# Nanobody variants against a reactive intermediate/imine deaminase

The target is a reactive intermediate/imine deaminase from an unclassified member of the Syntrophobacteraceae.

Target sequence: MGLVSVQTQRAPAAVGPYSRAIQAGPWLFVSGQIGLQPGAADLVSADFSAQTRQVLANLGAILADSGYALTDVVAVDAFLMDLGRFAVFNEIYAAFFGDHRPARAAVEVKALPKGAQIEIKCVAYRA

Starting nanobody, the first parent, numbered sequentially along the chain: EVQLVESGGGLVQAGGSLRLSCVASGINVSIGGMAWYRQPPGNERDWVATIIGSGTLYADSVKGRFTVSRDNAKNTLYLQMNSLEPEDTATYYCWDLRHSIWGQGTLVTVSS

In silico complex, binder last:
Amino acid sequence: MGLVSVQTQRAPAAVGPYSRAIQAGPWLFVSGQIGLQPGAADLVSADFSAQTRQVLANLGAILADSGYALTDVVAVDAFLMDLGRFAVFNEIYAAFFGDHRPARAAVEVKALPKGAQIEIKCVAYRA
Amino acid sequence: EVQLVESGGGLVQAGGSLRLSCVASGINVSIGGMAWYRQPPGNERDWVATIIGSGTLYADSVKGRFTVSRDNAKNTLYLQMNSLEPEDTATYYCWDLRHSIWGQGTLVTVSS
């Protein structure tokens, strides 16, 4: 089975020994995104809501560059520093996905890269 | 069929203003994420601004000068560009992240 790494200028470049996304047949596995601007080394801001929007924009850009729509997303894992922020996360998430409802997990974690407040990873499928 | 049509580009002097429009059909601009990108001559497309729900994000190079907004009644995304600089010269594209769709672009040229 051939694996294809996805490249894009519209989301942050990978900053370590991993791919931004890997396509395996109809499946796309998108690496966890934190709230970095494309081409920036730092988080978009310290604000949770701003980071959440940036994470979702980064995922959307990677999906689009890979030829996948948001409606192709089948699974989402959200890693939050503080689940007390879950309602805010849900509001932004719902505005982004609209009426699309991927399978989802959300968990509280002890730390995230670069001191981020949220990281989101997703998997997409297109038959 | 989903379409995005940009307009409002043109030639403007440094320090001037323009408002770009992106009229959508076949989608609802109020749902999901919408964004503006720009492609300077001979370069790759750069992110400019994003709007998701009631919140907006801006690239550092345009923060404080550009404002993205939506008019849901007209199904239109806007980019208000103030204090324009020659480095803002580019073709500007709107982008619908839900459906992975680009518009055709509108050229902005800022002369010094």

Every structure and every binding effect described here is computed, not measured.

## Ile31Val with Gly53Ala

What happens when two small changes are made together, one in CDR1 and one in CDR2? In the parent, Ile31 lies lightly against the target's Ala95 and Gly98, and Gly53 has a similarly light contact with Ala95. Val is slightly smaller than Ile; Ala adds a methyl group to a bare glycine. What does this variant do to predicted binding?

Decline, and a large one. The parent stays as it was. The model no longer settles on a trustworthy bound arrangement, so there are no new contacts to read. The added methyl may crowd the loop near Ala95, but the two mutations came together and neither can be blamed alone.

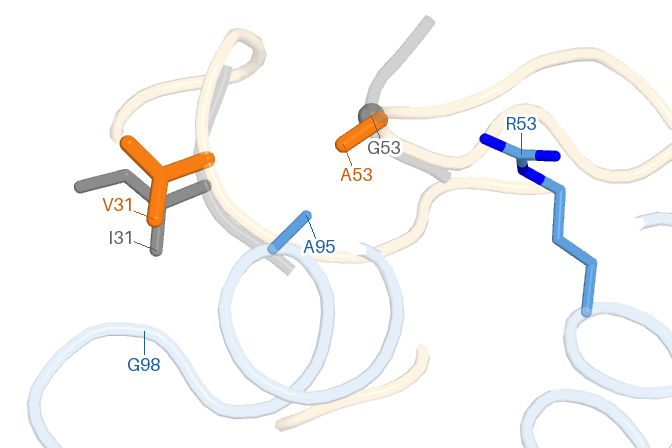
Close-up of Ile31Val and Gly53Ala, laid onto the earlier design's pose, with the old side chains in gray, the new ones in orange and the target's Arg53, Ala95 and Gly98 in blue. Dashes in these pictures mark polar contacts in a single prediction; the text follows the consensus of the predictions, so the two can differ.

## Thr50Asn

Thr50 sits in CDR2 and just grazes Ala57 on a target helix. Asn replaces its hydroxyl and methyl with a longer, more polar amide. What is the expected effect on binding?

It is expected to diminish binding, by a plain margin, and the parent is kept. No reliable pose comes back for the variant. One possible reason is that a polar amide gains little from facing an alanine, though without a pose the contacts cannot confirm it.

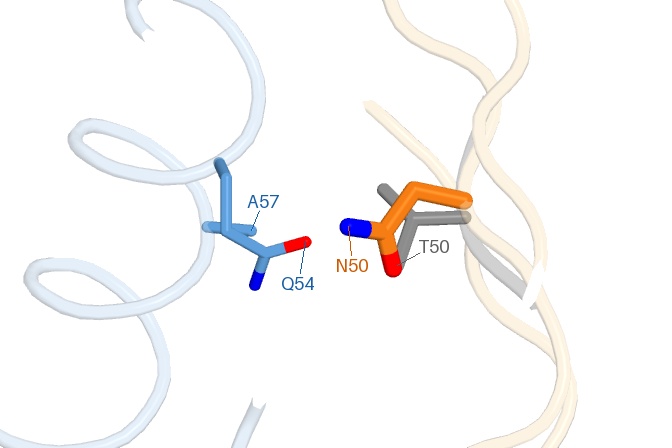
Close-up of Thr50Asn, with the target's Gln54 and Ala57.

## Gly32Arg

Gly32, in CDR1, has no side chain, and its backbone hydrogen-bonds with the backbone of the target's Ala95. Arg puts a long, positively charged chain at that spot. Would you agree that this variant is predicted to bind better than the parent?

Disagree; it is predicted to bind worse. The parent carries on unchanged. The prediction gives no dependable placement for Arg32. A likely reason is bulk: the target's Ala95 and Phe96 are close by, and a large charged group has to fit where there was only hydrogen.

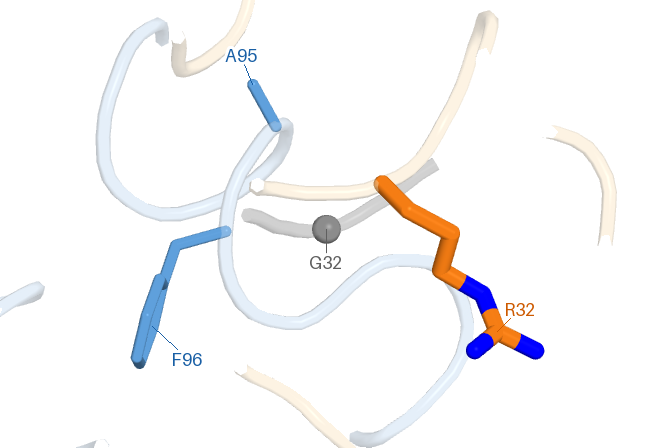
Close-up of Gly32Arg, with the target's Ala95 and Phe96.

## Leu57Gln

Leu57, in CDR2, packs on the target's Ala50, Arg53 and Gln54, along one helix. Gln is similar in length but ends in an uncharged polar amide. Is this variant predicted to be the better binder?

No, it is predicted to be worse, and the parent does not change. The modelled complex is too uncertain to show what Gln57 would touch. The variant gives up a greasy side chain without bringing a charge that could pair with Arg53, which may be why it falls behind.

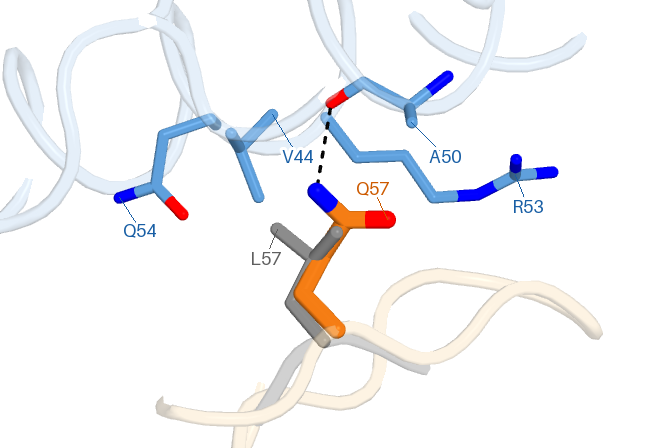
Close-up of Leu57Gln, with the target's Val44, Ala50, Arg53 and Gln54.

## Ile31Pro

Here position 31 in CDR1 changes by itself. The parent's Ile31 touches Ala95 and Gly98 only lightly. Pro is more compact and stiffens the backbone it belongs to. What is the predicted consequence for binding?

Improvement. The Ile31Pro variant becomes the new parent. Pro31 itself keeps only a slight contact with Ala95, and the backbone hydrogen bond between Gly32 and Ala95 is lost. Elsewhere, the binder's Arg45 no longer sits close to the target's Arg10. Easing that clash of like charges may contribute, but the direct contacts at position 31 do not explain the gain.

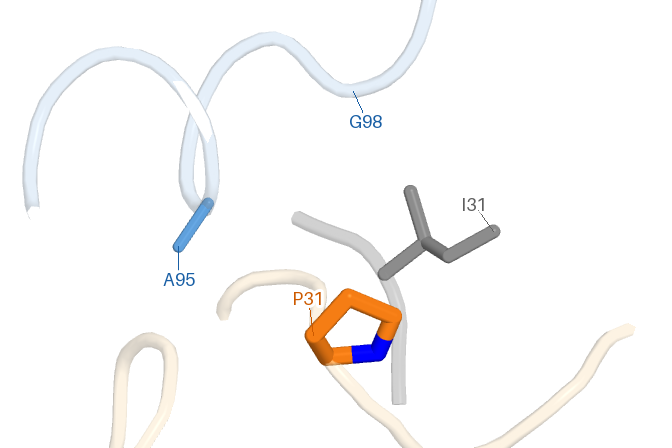
Close-up of Ile31Pro, with the target's Ala95 and Gly98.

## Ile52Trp

Ile52 is a central CDR2 residue. Its side chain packs on the target's Arg53, Ala95 and Phe96, and its backbone hydrogen-bonds to Arg53. Trp is also hydrophobic but far larger. What effect on binding should be expected?

It is expected to diminish binding, and by a large margin. The parent remains in place. The model finds no convincing way to seat the variant on the target. The probable reason is size: Ile already fills a space between two helices, and a double-ring side chain may not fit there.

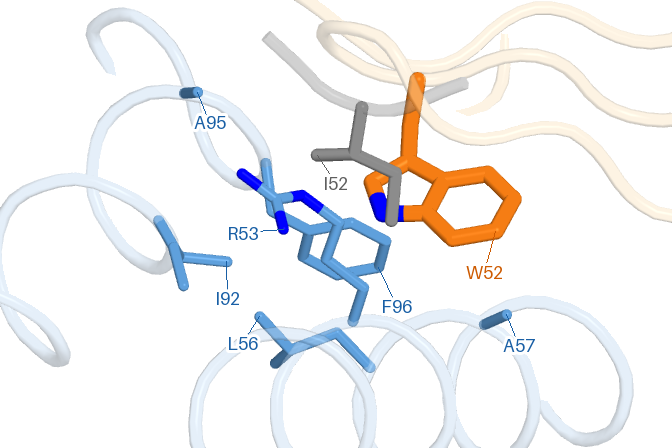
Close-up of Ile52Trp, with the target's Arg53, Leu56, Ala57, Ile92, Ala95 and Phe96.

## Leu57Glu with Leu97Phe

This variant carries a mutation in CDR2 and another in CDR3. In the parent, Leu57 packs on the target's Val44, Ala50, Arg53 and Gln54, while Leu97 packs on Ala57. Glu brings a negative charge to position 57; Phe brings an aromatic ring to position 97. Would you agree that the pair is predicted to bind better than the parent?

Agree; it is predicted to bind better, by a large margin, and it becomes the new parent. Glu57 now forms a salt bridge with Arg53 while still packing on Ala50 and Arg53. Phe97 reaches Ala57, Gly60 and Phe96, a wider patch than Leu97 covered. Some contacts are lost nearby, including the Ile52 backbone hydrogen bond to Arg53. Opposite charges at 57 and a larger hydrophobic surface at 97 both make sense, but this variant alone cannot divide the credit.

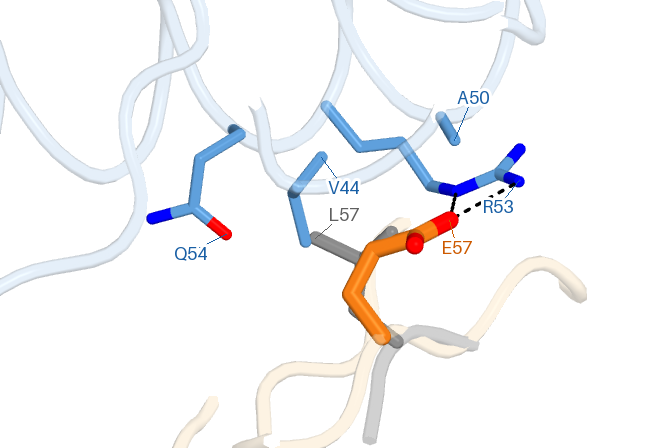
Close-up of Leu57Glu, with the target's Val44, Ala50, Arg53 and Gln54.

## Gly55Ser

Gly55 lies in CDR2 and has only a faint contact with the target's Arg53. Ser is the next step up in size, adding a small hydroxyl-bearing side chain. Is this variant predicted to be the better binder?

No, it is predicted to be far worse, and the parent holds its place. No firm pose emerges for Ser55. Glycine allows backbone shapes that other residues resist, so even a small side chain may disturb this loop. That is an inference, since there are no reliable contacts to support it.

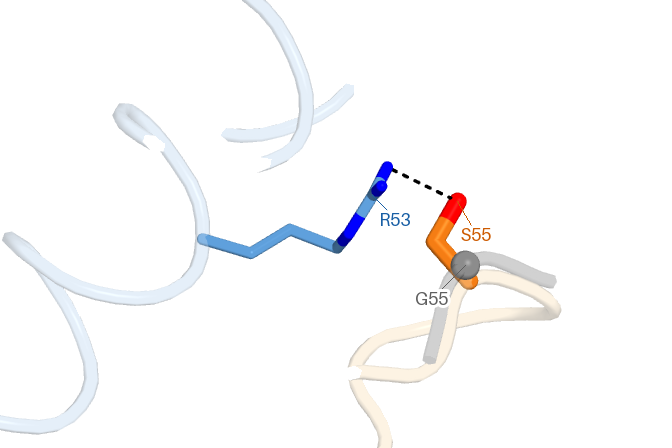
Close-up of Gly55Ser, with the target's Arg53.

## Ile52Gly

Position 52 can also be tested in the opposite direction, by removing the side chain. In the current parent, Ile52 packs on the target's Arg53, Ala95 and Phe96. Gly leaves nothing to fill that space. What becomes of predicted binding?

Decline, again a large one, so the parent is unchanged. The bound arrangement can no longer be predicted with any assurance. Losing the hydrophobic side chain probably leaves a gap against Ala95 and Phe96. Taken with Ile52Trp, this suggests that a medium-sized hydrophobic residue suits the site.

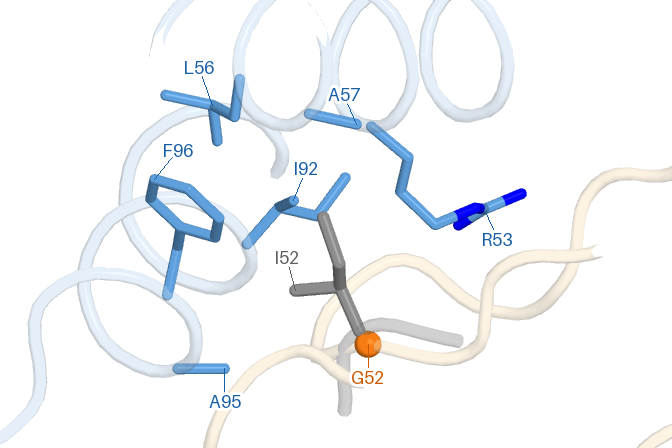
Close-up of Ile52Gly, laid onto the earlier design's pose, with the target's Arg53, Leu56, Ala57, Ile92, Ala95 and Phe96.

## Trp95Gln

Trp95, in CDR3, spreads its large aromatic side chain over the target's Arg10 and Ala64. Gln is smaller and polar, able to hydrogen-bond but not to cover as much surface. What is the expected effect on binding?

It is expected to diminish binding, and the parent is retained. Gln95 does form a hydrogen bond to Arg10, and the neighboring Ser100 gains contacts with Ala64 and Tyr68. These evidently do not compensate in the prediction. The likely loss is the broad packing of Trp95 on Arg10 and Ala64.

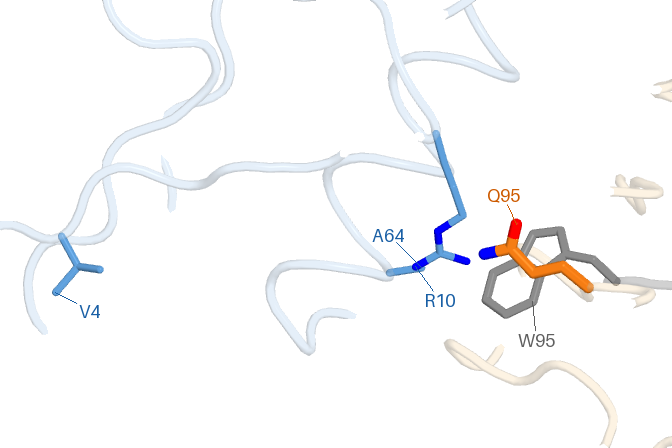
Close-up of Trp95Gln, with the target's Val4, Arg10 and Ala64.

## Gly32Phe

Gly32 in CDR1 now only brushes the target's Ala95. Phe would add a large hydrophobic ring without the charge that Arg carried. Would you agree that this variant is predicted to outbind the parent?

Disagree; it is predicted to bind far worse, and the parent stays. Phe32 packs on Gly98, so it does make a contact of its own. However, the binder's Arg45 is again close to the target's Arg10, two positive charges side by side. Both Arg and Phe do badly at position 32, which points to bulk as the shared problem.

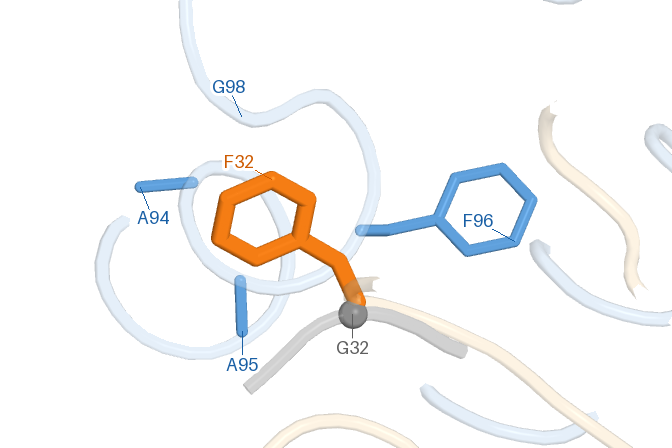
Close-up of Gly32Phe, with the target's Ala94, Ala95, Phe96 and Gly98.

## Ser100His

Ser100, in CDR3, lightly touches the target's Ala64 and Tyr68. His is bigger and aromatic, with polar nitrogens that can take part in hydrogen bonds. Is this variant predicted to be the better binder?

No, it is predicted to be worse, and the parent is not replaced. This is so even though His100 packs on Ala64, Tyr68 and Ala69 and its side chain hydrogen-bonds to the backbone of Tyr68. The contacts do not explain the result. A longer contact list is not the same as stronger predicted binding.

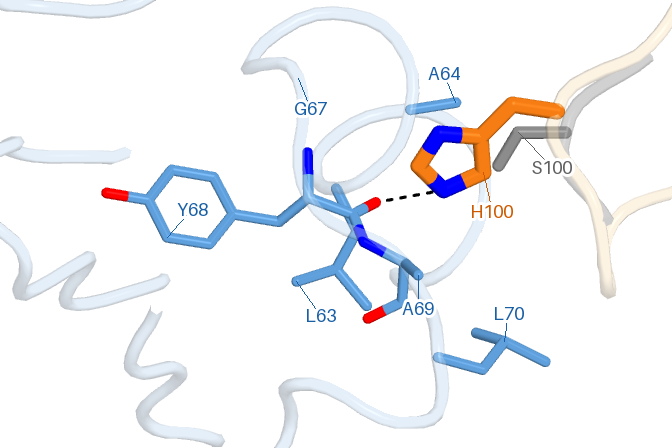
Close-up of Ser100His, with the target's Leu63, Ala64, Gly67, Tyr68, Ala69 and Leu70.

## Phe97Thr

Phe97 in CDR3 packs on the target's Ala57, Gly60 and Phe96. Thr is much smaller, partly polar and has no ring. What does the change do to predicted binding?

Decline, by a large margin, and the parent remains. Thr97 keeps packing only on Phe96, losing Ala57 and Gly60. Trp95 and Ser100 pick up some packing on Ala61 and Ala64, but Arg45 also returns to the neighborhood of the target's Arg10. The loss of hydrophobic surface at position 97 is the most direct explanation.

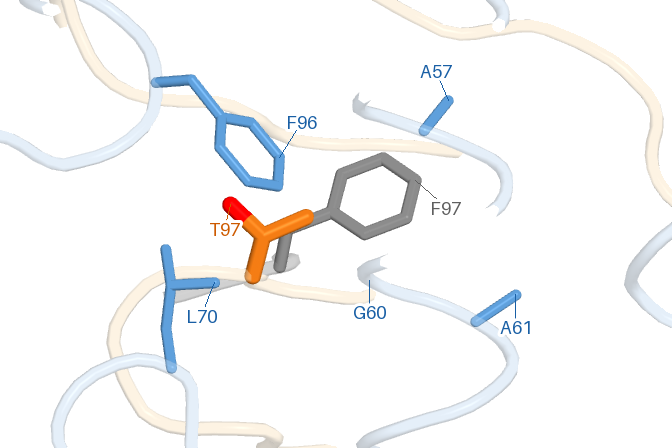
Close-up of Phe97Thr, with the target's Ala57, Gly60, Ala61, Leu70 and Phe96.

## Gly32Pro with Thr50His

This variant combines a CDR1 mutation with a CDR2 mutation. Gly32 and Thr50 each have only a light contact in the parent, with the target's Ala95 and Ala57 respectively. Pro is compact and rigid; His is larger and aromatic. What effect on binding is expected?

It is expected to have essentially no effect, so the parent is kept. Pro32 packs on Leu70 and Phe96, and His50 packs on Gln54 and Ala57, while Ile52 loses its packing on Ala95. Gains and losses may cancel out, but the pair does not show what either mutation does alone.

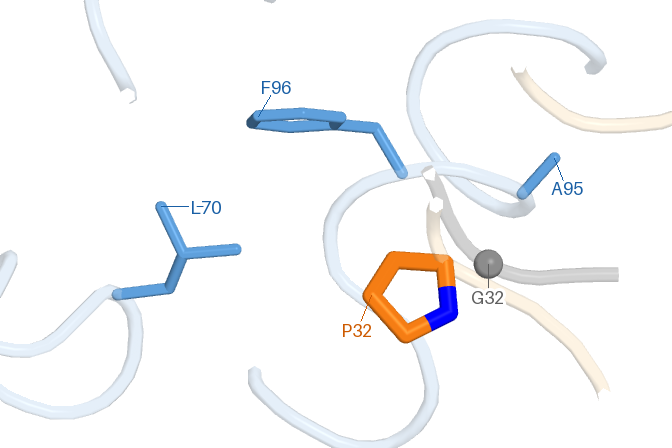
Close-up of Gly32Pro, with the target's Leu70, Ala95 and Phe96.

## Val29Ile

Val29 is in CDR1 but makes no steady contact with the target. Ile adds one more carbon to a similar hydrophobic side chain. Would you agree that this variant is predicted to bind better than the parent?

Agree; it is predicted to bind better, and it becomes the new parent. Ile29 still does not touch the target. Instead, Pro31 now packs on Ala95, and the side chain of Arg98 hydrogen-bonds to the backbone of Ala95 and Phe96. The effect is therefore probably indirect, with the slightly larger residue helping to support its neighbors.

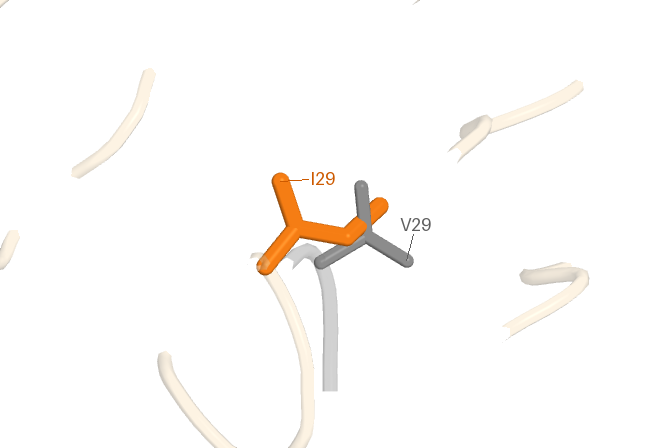
Close-up of Val29Ile, where no target residue is close enough to be drawn.

## Gly32Ala with Phe97Ser

Here CDR1 and CDR3 change together. Gly32 lies lightly against the target's Ala95, and Phe97 packs on Ala57, Gly60 and Phe96. Ala adds a single methyl; Ser replaces an aromatic ring with a small polar group. Is this variant predicted to be the better binder?

No, it is predicted to be far worse, and the parent is unaltered. The model offers no clear picture of either new residue at the interface. Losing the ring at position 97 is a plausible cause, in line with Phe97Thr, but the part played by Ala32 remains unknown.

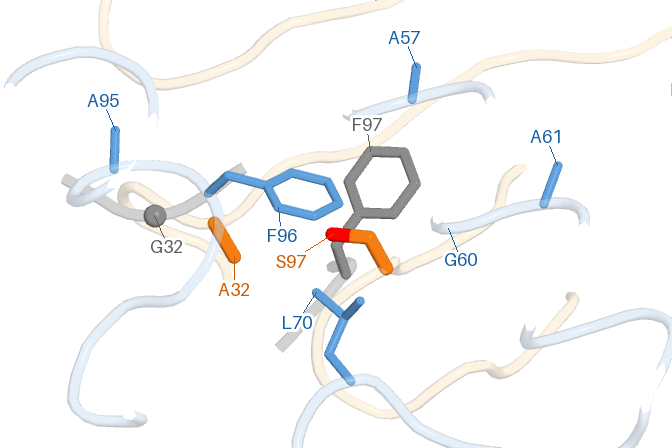
Close-up of Phe97Ser and Gly32Ala, with the target's Ala57, Gly60, Ala61, Leu70, Ala95 and Phe96.

## Thr50Asn in the current parent

The same mutation can be asked about in a changed setting. Thr50 still only grazes the target's Ala57, but the parent now has Ile29, Pro31, Glu57 and Phe97. What does Asn do to predicted binding here?

Improvement. This variant becomes the parent. Asn50 hydrogen-bonds to Gln54, a sensible match between two polar amides. Glu44 also gains a hydrogen bond to Gln9 and packs on it, and Glu57 adds packing on Val44. The same mutation was predicted to hurt the starting design, so its value seems to depend on the surrounding residues, though which of them matters is not shown.

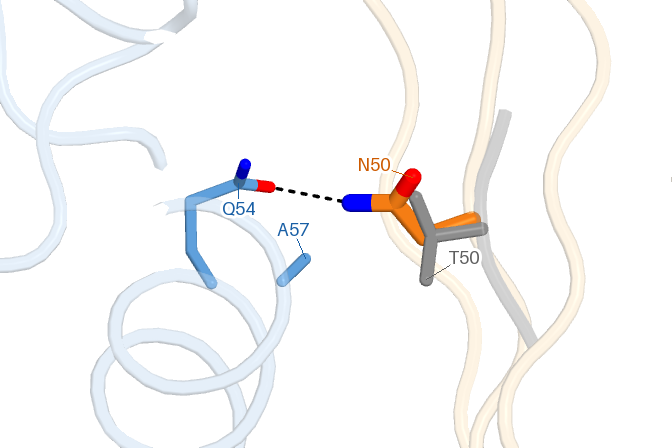
Close-up of Thr50Asn, with the target's Gln54 and Ala57.

## Arg98Phe

Arg98 is in CDR3, and its side chain hydrogen-bonds to the backbone of the target's Ala95 and Phe96. Phe is hydrophobic and cannot make those side-chain hydrogen bonds. What is the expected effect on binding?

It is expected to diminish binding by a large margin, and the parent stands. Phe98 packs on Leu70 and Thr71, and the whole binder shifts in its predicted pose. Losing Arg98's polar contacts with the backbone is a likely part of the reason.

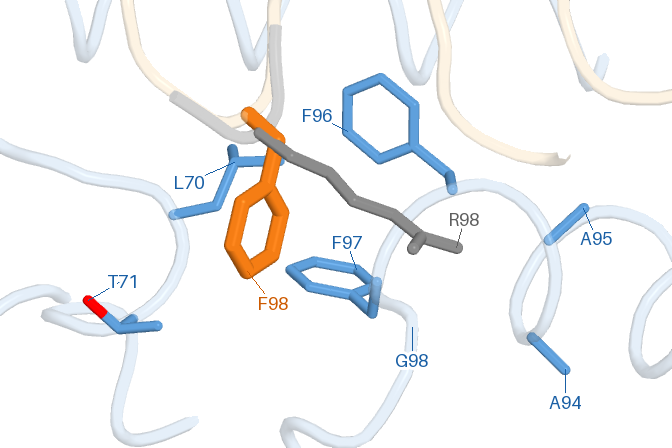
Close-up of Arg98Phe, with the target's Leu70, Thr71, Ala94, Ala95, Phe96, Phe97 and Gly98.

## The resulting design

The best predicted design carries Val29Ile, Ile31Pro, Thr50Asn, Leu57Glu and Leu97Phe. It is predicted to bind far better than the starting nanobody, and its modelled interface is confident.

Final nanobody sequence: EVQLVESGGGLVQAGGSLRLSCVASGINISPGGMAWYRQPPGNERDWVANIIGSGTEYADSVKGRFTVSRDNAKNTLYLQMNSLEPEDTATYYCWDFRHSIWGQGTLVTVSS

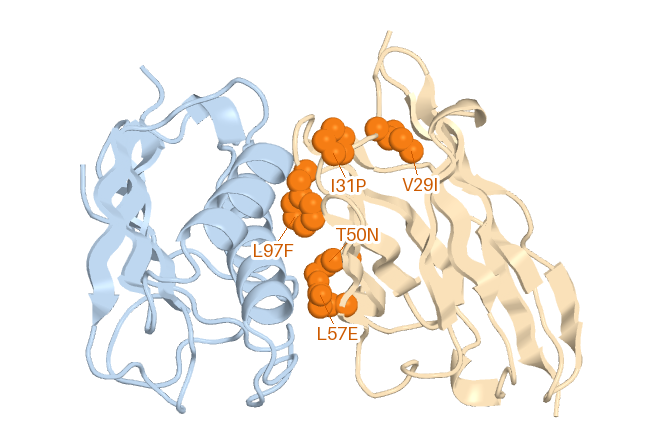
The whole final complex, with the target in pale blue, the binder in pale orange and the side chains that differ from the start as orange spheres.

## What this target wants from a binder

The predictions favor a hydrophobic core with polar and charged contacts around it. At position 52, Ile fits against the target's Arg53, Ala95 and Phe96, while both the much larger Trp and the empty Gly are predicted to be far worse. At 97, Phe covers Ala57, Gly60 and Phe96, and Thr is a poor substitute. At 95, Trp is favored over Gln for covering Arg10 and Ala64.

Charge should answer charge. Glu57 faces the target's Arg53, whereas uncharged Gln57 was predicted to weaken the starting design. Glu57 arrived with Phe97, so its own share of the gain stays open. Arg98 is favored over Phe for its hydrogen bonds to the backbone of Ala95 and Phe96. Asn50 pairs with Gln54, but only the later parent is predicted to benefit.

The CDR1 and CDR2 loops call for restraint. Large side chains at position 32 are disfavored, and Pro there was tested only alongside His50, with no net change. Gly55 is best left alone. Pro31 and Ile29 are each predicted to help, with Ile29 doing so without touching the target. At position 100, Ser is favored over His despite His making more contacts.

Tyr37, Glu44, Trp47, Asp60 and Trp102 also line the final interface, but none was mutated, so their importance is untested. Asp60 hydrogen-bonds to the target's Gln37 yet sits near the like-charged Asp42, which makes it a mixed contact.